# A nanobody against an OmpA-like domain

The binder covered a mostly helical surface of an OmpA-like domain-containing protein from Verrucomicrobia subdivision 6, where leucines, tyrosines and alanines lay among several arginines.

Target sequence: MRVEGHTDSDPIASVLAQYYPTNWELSTARAAAAVRTLQATGMVPAERLAAVGYGDSHPVAPNDTVEGKAKNRRVEIIFKPIPKP

Starting nanobody: QVQLVESVGGLVQPGDSLRLSCAASGPGVNDYSIAWFRQVPGKEREFVSHIDGGALLEYADSVEGRFTISRDSAKRTVYLQMNTLAPEDTAAYYCAASPPFIFNWYLAEDYDSWGQGTLVTVSS

This is the structural model for those sequences.
Amino acid sequence: MRVEGHTDSDPIASVLAQYYPTNWELSTARAAAAVRTLQATGMVPAERLAAVGYGDSHPVAPNDTVEGKAKNRRVEIIFKPIPKP
Amino acid sequence: QVQLVESVGGLVQPGDSLRLSCAASGPGVNDYSIAWFRQVPGKEREFVSHIDGGALLEYADSVEGRFTISRDSAKRTVYLQMNTLAPEDTAAYYCAASPPFIFNWYLAEDYDSWGQGTLVTVSS
Repeated sequence: MRVEGHTDSDPIASVLAQYYPTNWELSTARAAAAVRTLQATGMVPAERLAAVGYGDSHPVAPNDTVEGKAKNRRVEIIFKPIPKP
Repeated sequence: QVQLVESVGGLVQPGDSLRLSCAASGPGVNDYSIAWFRQVPGKEREFVSHIDGGALLEYADSVEGRFTISRDSAKRTVYLQMNTLAPEDTAAYYCAASPPFIFNWYLAEDYDSWGQGTLVTVSS
């Protein structure tokens, strides 16, 4: 299972830049937080989880509206089959 | 920094619903994590619910299924819809903010911005 994090296209506010210099760090952290939530359920073993950040490079809505930016601040969960020998 | 203002709480009867709002302001506020905590006098603040800048939601076990957290980015406001209220839900409710995706989102000490609190009373 791959957890994919995304952001809108807004630059990181300077007050937050010490934690997340760019949308790459922010998107990766969003994915990691979702992985921790999934792991806490006990339903998915840790070896089947991966966190991936895409920054703002994969929008699903326009980044020039408040509504579109809200849709882009998201996590997507991708089921990956177990590799077969 | 982030500033937070809670709506007015209230006095309700068991089984009633109430919605709280938390208006947030400051640079980058839509990226901040917002949480609700509650406190009964003489006890420590108890985690209630959390929402990030996207759609990641968390609830304390005691409120899951009854409370719903949501976020309106255009209004920069987070809501806590409280359904099926019981006397045990009587408390001062506080909203809090921190930079997103902190590891201990359920711990009050990890939040550095707080509202002034609002009282919710469920009659017994």

All structures and binding outcomes here were computed, and none was measured. Numbering runs sequentially along each chain, with no antibody scheme. Each round mutated the baseline, the best nanobody up to that point.

## First contacts of the binding loops

Round 1 tested Phe101→Leu, and the variant was predicted to bind far worse than the baseline. This CDR3 phenylalanine had rested against target Leu26, Ala29, Arg30 and Ala33, whereas the mutant could not be placed reliably. Leucine is also hydrophobic, so the broad, flat ring was probably what suited this helix face.

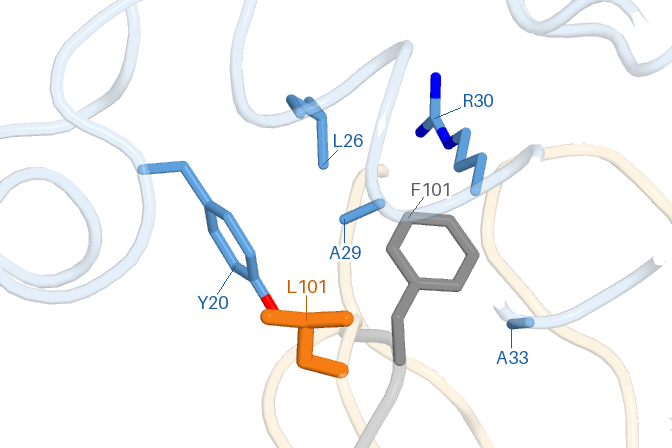
Phe101→Leu beside target Leu26, Ala29, Arg30 and Ala33, with the old side chain gray, the new one orange and target residues blue. Only one of the repeated predictions is pictured each time, with dashes for its possible hydrogen bonds; some don't hold up in repeat predictions, and the text doesn't count them.

In round 2, Gly28→Ile sharply lowered predicted affinity. The CDR1 glycine had only grazed target Ala13 and Leu16, and the variant had no dependable binding position. A branched side chain may have crowded the site or restricted the loop.

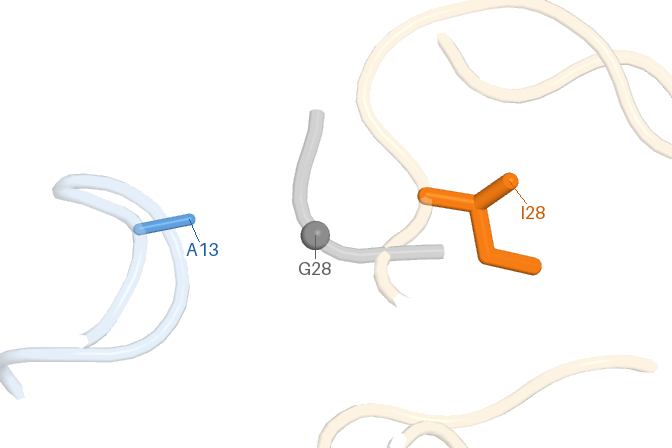
Gly28→Ile near target Ala13, with the variant laid onto the earlier design's pose.

For Gly54→Ala in round 3, the computed call was much weaker binding. This CDR2 glycine had lain at the fringe of target Arg30 and Arg73. Those light contacts did not explain why an added methyl group left the complex unresolved.

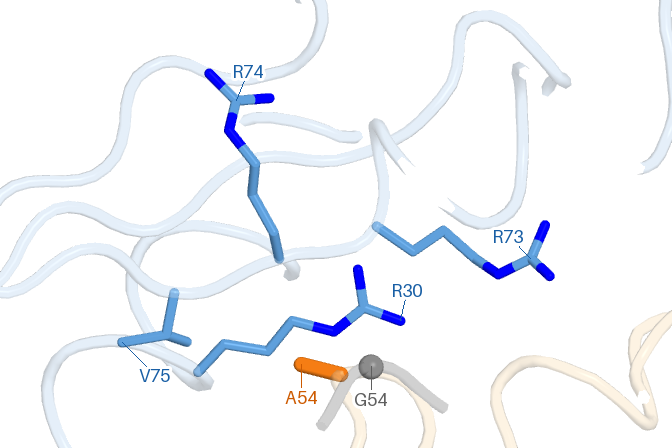
Gly54→Ala near target Arg30 and Arg73.

## Combinations across the loops

With Tyr32→Phe + Gly54→Glu + Asp110→Lys in round 4, the modelled interaction was strengthened, and this became the baseline. Without its hydroxyl, the CDR1 ring at position 32 kept target Leu16 and also reached Val15, a fitting apolar pair. Glu54 lay along target Arg73 and formed a salt bridge with it, while CDR3 position 110 made no lasting contact before or after.

Elsewhere, the backbone of binder Phe101 gained a hydrogen bond to target Arg36. Binder Asp52 lost its salt bridge to Arg30, Gly53 its backbone hydrogen bond to Arg73, and Leu56 its contact with Val75. The net gain could not be assigned to any one mutation.

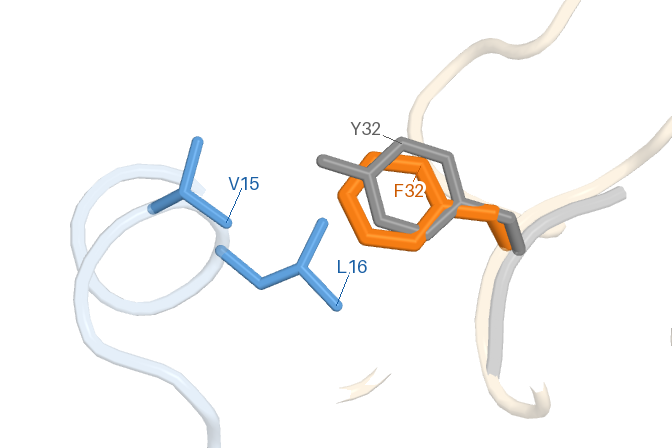
Tyr32→Phe beside target Val15 and Leu16.

When round 5 introduced Asn30→Ser + Asp31→Phe + Phe103→Gly, predicted binding fell steeply. In CDR1, Asn30 had brushed target Arg73, and Asp31 had sat near the like-charged target Asp8. In CDR3, Phe103 had by then only skimmed target Arg36. Removing a possible repulsion was not enough in this combination, which gave no trustworthy complex and no clear culprit.

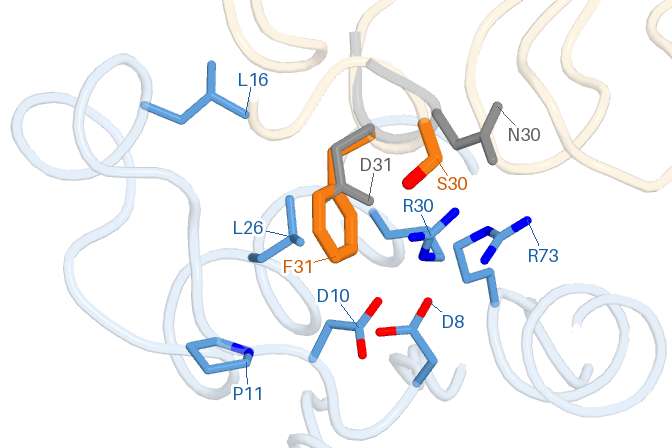
Asp31→Phe and Asn30→Ser near target Asp8, Leu16 and Arg73, with the variant laid onto the earlier pose.

The round 6 variant, Phe32→Tyr + Glu54→Lys + Phe103→Thr, was predicted to bind far worse and could not be positioned with confidence. It restored the hydroxyl beside target Val15 and Leu16, shrank the side chain near Arg36, and put a positive charge facing Arg73. Charge repulsion was a plausible cause, although this round did not isolate it.

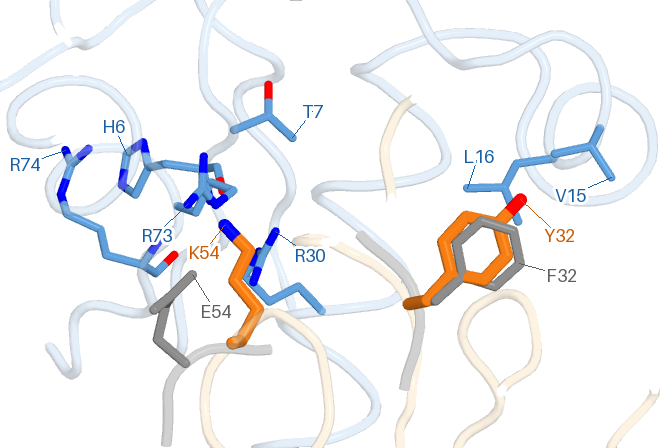
Glu54→Lys and Phe32→Tyr near target Arg73, Val15 and Leu16, with the variant laid onto the earlier pose.

## CDR3 at the tyrosines, CDR2 along the helices

Pro100→Phe, in round 7, greatly reduced computed affinity. The CDR3 proline had nestled against target Leu16 and Tyr20, with a backbone hydrogen bond to Tyr20. No reliable arrangement emerged for the mutant, perhaps because the compact proline had held the backbone in shape for that bond.

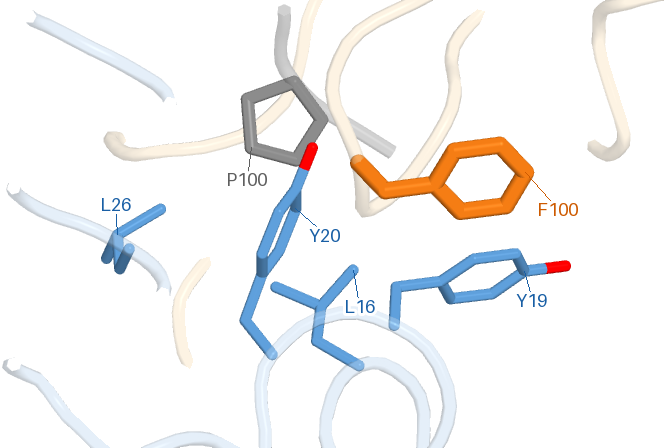
Pro100→Phe near target Leu16, Tyr19 and Tyr20, with the variant laid onto the earlier pose.

For Pro99→Val in round 8, the prediction was improved binding, and the mutation was carried forward. The CDR3 proline had touched target Leu16 and Tyr19, whereas valine lay against Tyr19 and Tyr20. Its short, branched side chain seemed to fit the aromatic rings better.

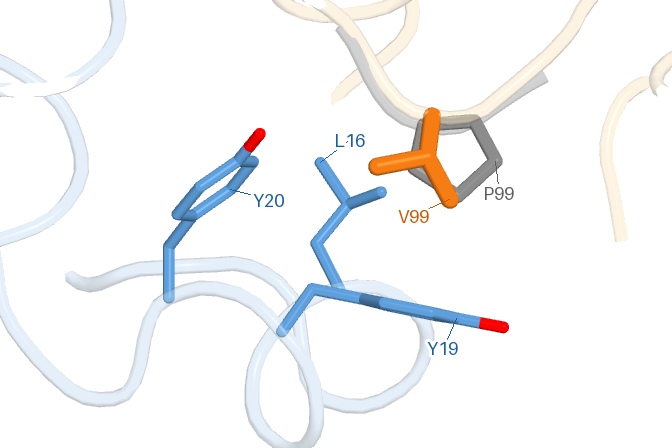
Pro99→Val beside target Leu16, Tyr19 and Tyr20.

With Glu54→Lys alone in round 9, the modelled interaction was severely weakened. Glutamate had paired with target Arg73, but the lysine variant had no credible placement. Reversing the charge was thus sufficient for a large loss, presumably by turning attraction into repulsion.

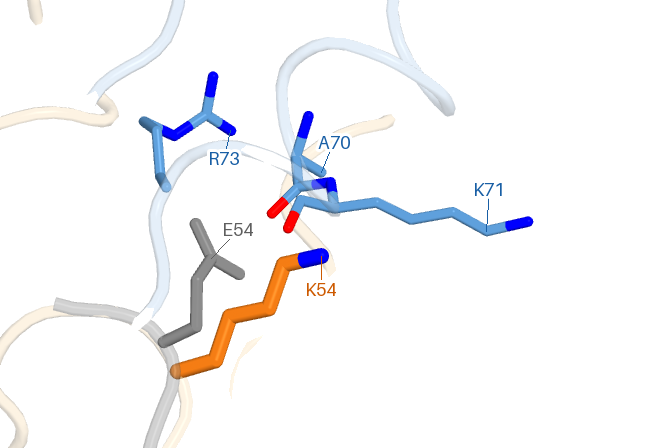
Glu54→Lys near target Ala70, Lys71 and Arg73, with the variant laid onto the earlier pose.

When round 10 made Val99→Leu, predicted binding went down. Leucine kept target Tyr19 but lost Tyr20, and neighbouring binder Pro100 lost contact with target Leu16. The longer side chain may have nudged the loop away, suggesting that shape mattered beyond hydrophobicity.

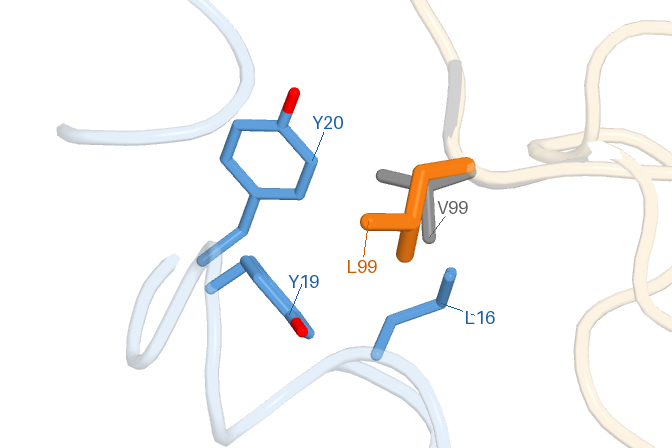
Val99→Leu beside target Leu16, Tyr19 and Tyr20.

In round 11, the Glu58→Asp variant was predicted to bind about as well as the baseline and was not kept. The CDR2 glutamate had hydrogen-bonded to target Thr37, while the shorter aspartate made no persistent contact. That bond apparently contributed little.

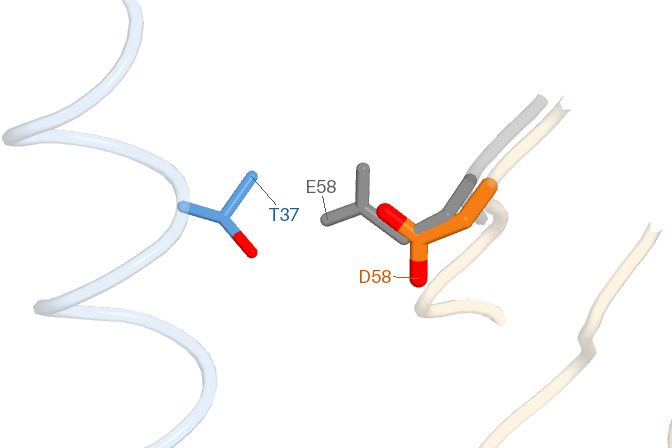
Glu58→Asp near target Thr37.

Glu54→Gln, in round 12, lowered predicted affinity. Glutamine is similar in size but neutral, and it only brushed target Arg73 where glutamate had made close contact and a salt bridge. This pointed to the negative charge as the useful feature.

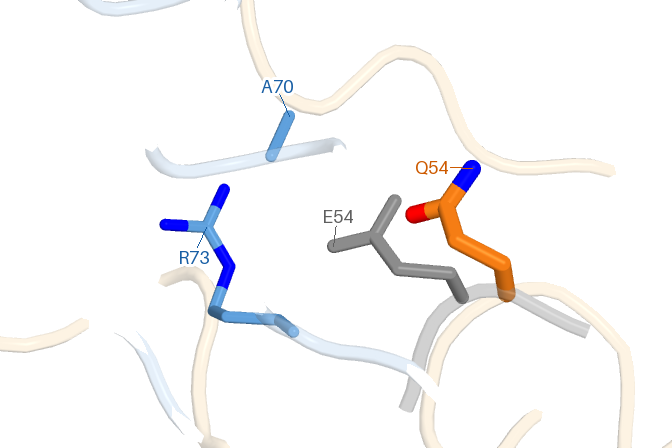
Glu54→Gln near target Ala70 and Arg73.

## Around the arginines and the rim

For Pro27→Phe + Glu54→Gln + Ile102→Trp in round 13, the computed call was far weaker binding. Pro27 in CDR1 had grazed target Ala13, Ile102 in CDR3 had grazed Arg36, and Glu54 had bridged to Arg73. The complex became uncertain. Since glutamine alone had cost less, one or both bulky aromatics probably added to the loss.

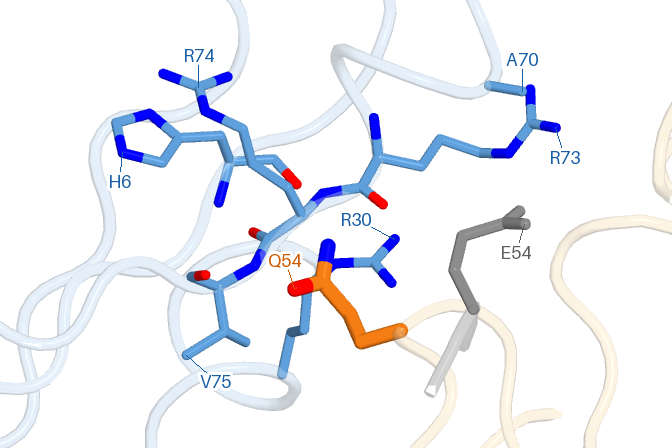
Glu54→Gln near target Arg30, Ala70 and Arg73, with the variant laid onto the earlier pose.

With Phe103→Pro in round 14, the modelled interaction was strengthened, giving a new baseline. Both the old and new CDR3 residues leaned on target Arg36, but binder Val99 now also reached target Leu16. Proline restricts the backbone and may have settled the loop into a closer fit.

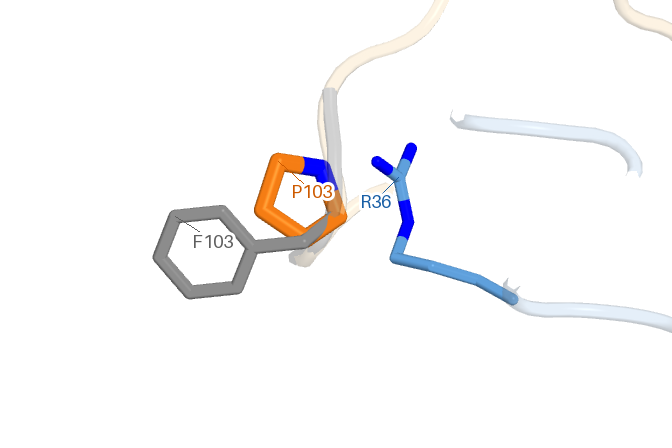
Phe103→Pro beside target Arg36.

When round 15 combined Glu54→Val + Leu56→Ile + Pro103→Trp, predicted binding dropped sharply and no dependable complex remained. The mutations removed the charge facing target Arg73, altered the branching of the CDR2 leucine covering Ala33 and Ala34, and replaced the proline at Arg36 with a large ring. Any of these could have contributed.

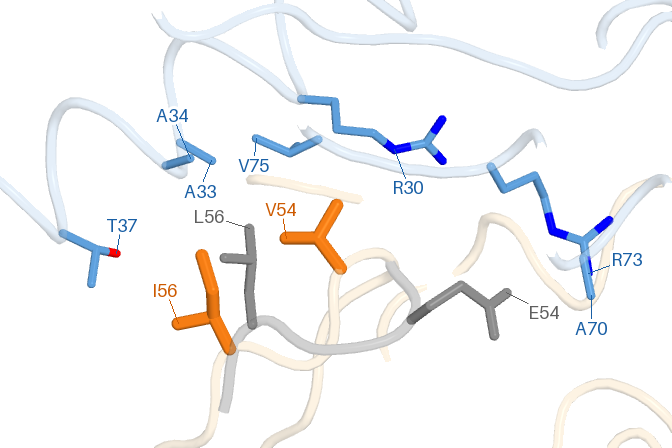
Leu56→Ile and Glu54→Val near target Ala33, Ala34 and Arg73.

The round 16 variant, Asp31→Leu + Glu58→Leu + Val99→Ser, was predicted to bind far worse, and its position was unresolved. Asp31 had been near target Asp8, Glu58 now only skimmed Thr37, and Val99 had contacted Leu16, Tyr19 and Tyr20. A small polar serine seemed ill suited to that hydrophobic patch, but its effect was not separated from the others.

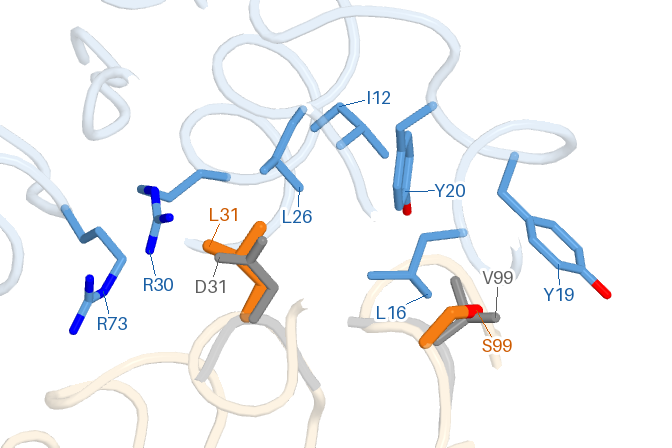
Val99→Ser and Asp31→Leu near target Leu16, Tyr19 and Tyr20, with the variant laid onto the earlier pose.

Gly28→Arg + Asp31→Pro + Leu56→Glu, in round 17, greatly reduced computed affinity and left no reliable placement. Gly28 had brushed target Ala13, Asp31 had neighboured Asp8, and Leu56 had covered Ala33 and Ala34. A charge against those alanines could have been costly, as could reshaping CDR1.

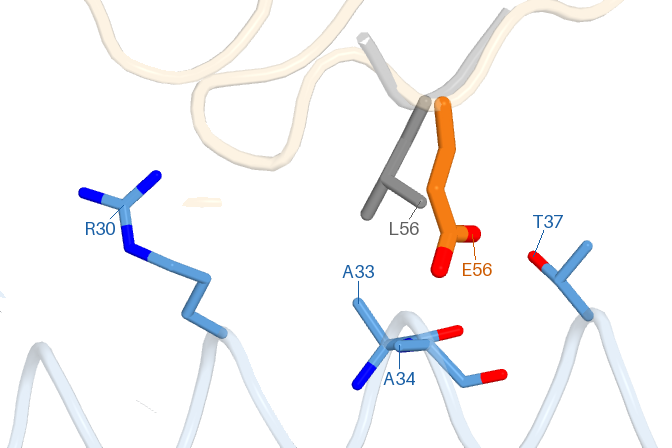
Leu56→Glu near target Ala33 and Ala34, with the variant laid onto the earlier pose.

For Ala55→Ser in round 18, the prediction was essentially unchanged binding, and the baseline stayed. Neither residue at this CDR2 position held a contact with the target, so the added hydroxyl apparently had little to act on.

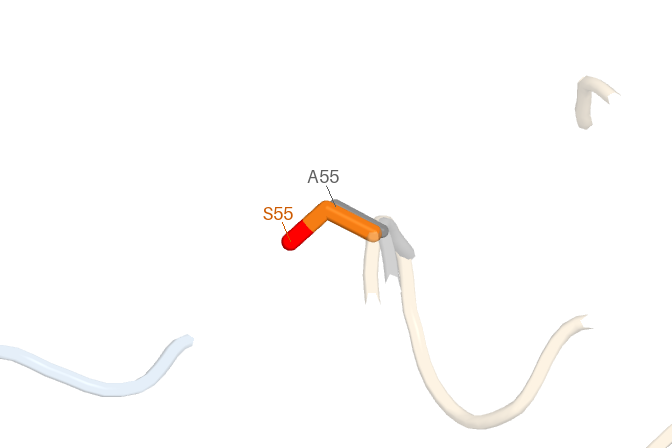
Ala55→Ser, with no target residue close enough to be drawn.

## The whole interface

The best design came from round 14 and carried Tyr32→Phe + Gly54→Glu + Pro99→Val + Phe103→Pro + Asp110→Lys. It was predicted to bind far better than the starting nanobody, with moderate confidence in the modelled interface.

Final nanobody: QVQLVESVGGLVQPGDSLRLSCAASGPGVNDFSIAWFRQVPGKEREFVSHIDGEALLEYADSVEGRFTISRDSAKRTVYLQMNTLAPEDTAAYYCAASVPFIPNWYLAEKYDSWGQGTLVTVSS

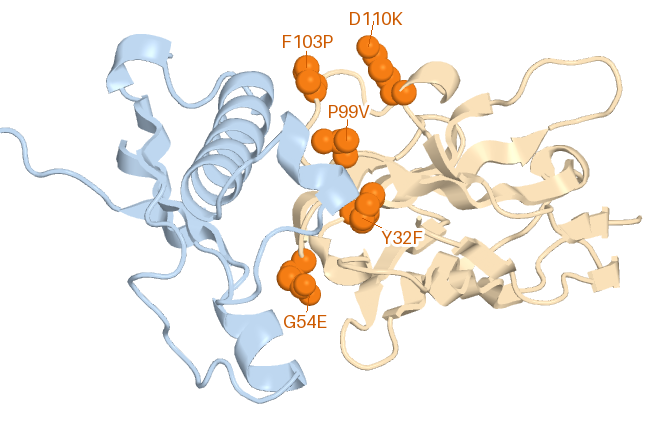
The whole final complex, with the target pale blue, the binder pale orange and side chains that differ from the start as orange spheres.

The predictions favored a closely fitted, hydrophobic CDR3. That meant valine at binder position 99 and proline at 100 against target Leu16, Tyr19 and Tyr20, an aromatic ring at 101 across Leu26, Ala29, Arg30 and Ala33, and proline at 103 beside Arg36. They also favored a negative charge at binder position 54, facing target Arg73. Binder Phe32 on target Val15 and Leu16, Leu56 on Ala33 and Ala34, and a hydrogen bond from framework Ser73 to target Arg73 completed the modelled interface, though none was tested alone.

In the binder, the predictions disfavored a positive or neutral replacement for Glu54, leucine at 99 or 101, and added bulk at 28 or 100. Conservative changes at 55 and 58 made little difference. Binder Asp31 remained near target Asp8, but it was only replaced in combinations, so the value of relieving that like-charge pairing stayed unknown.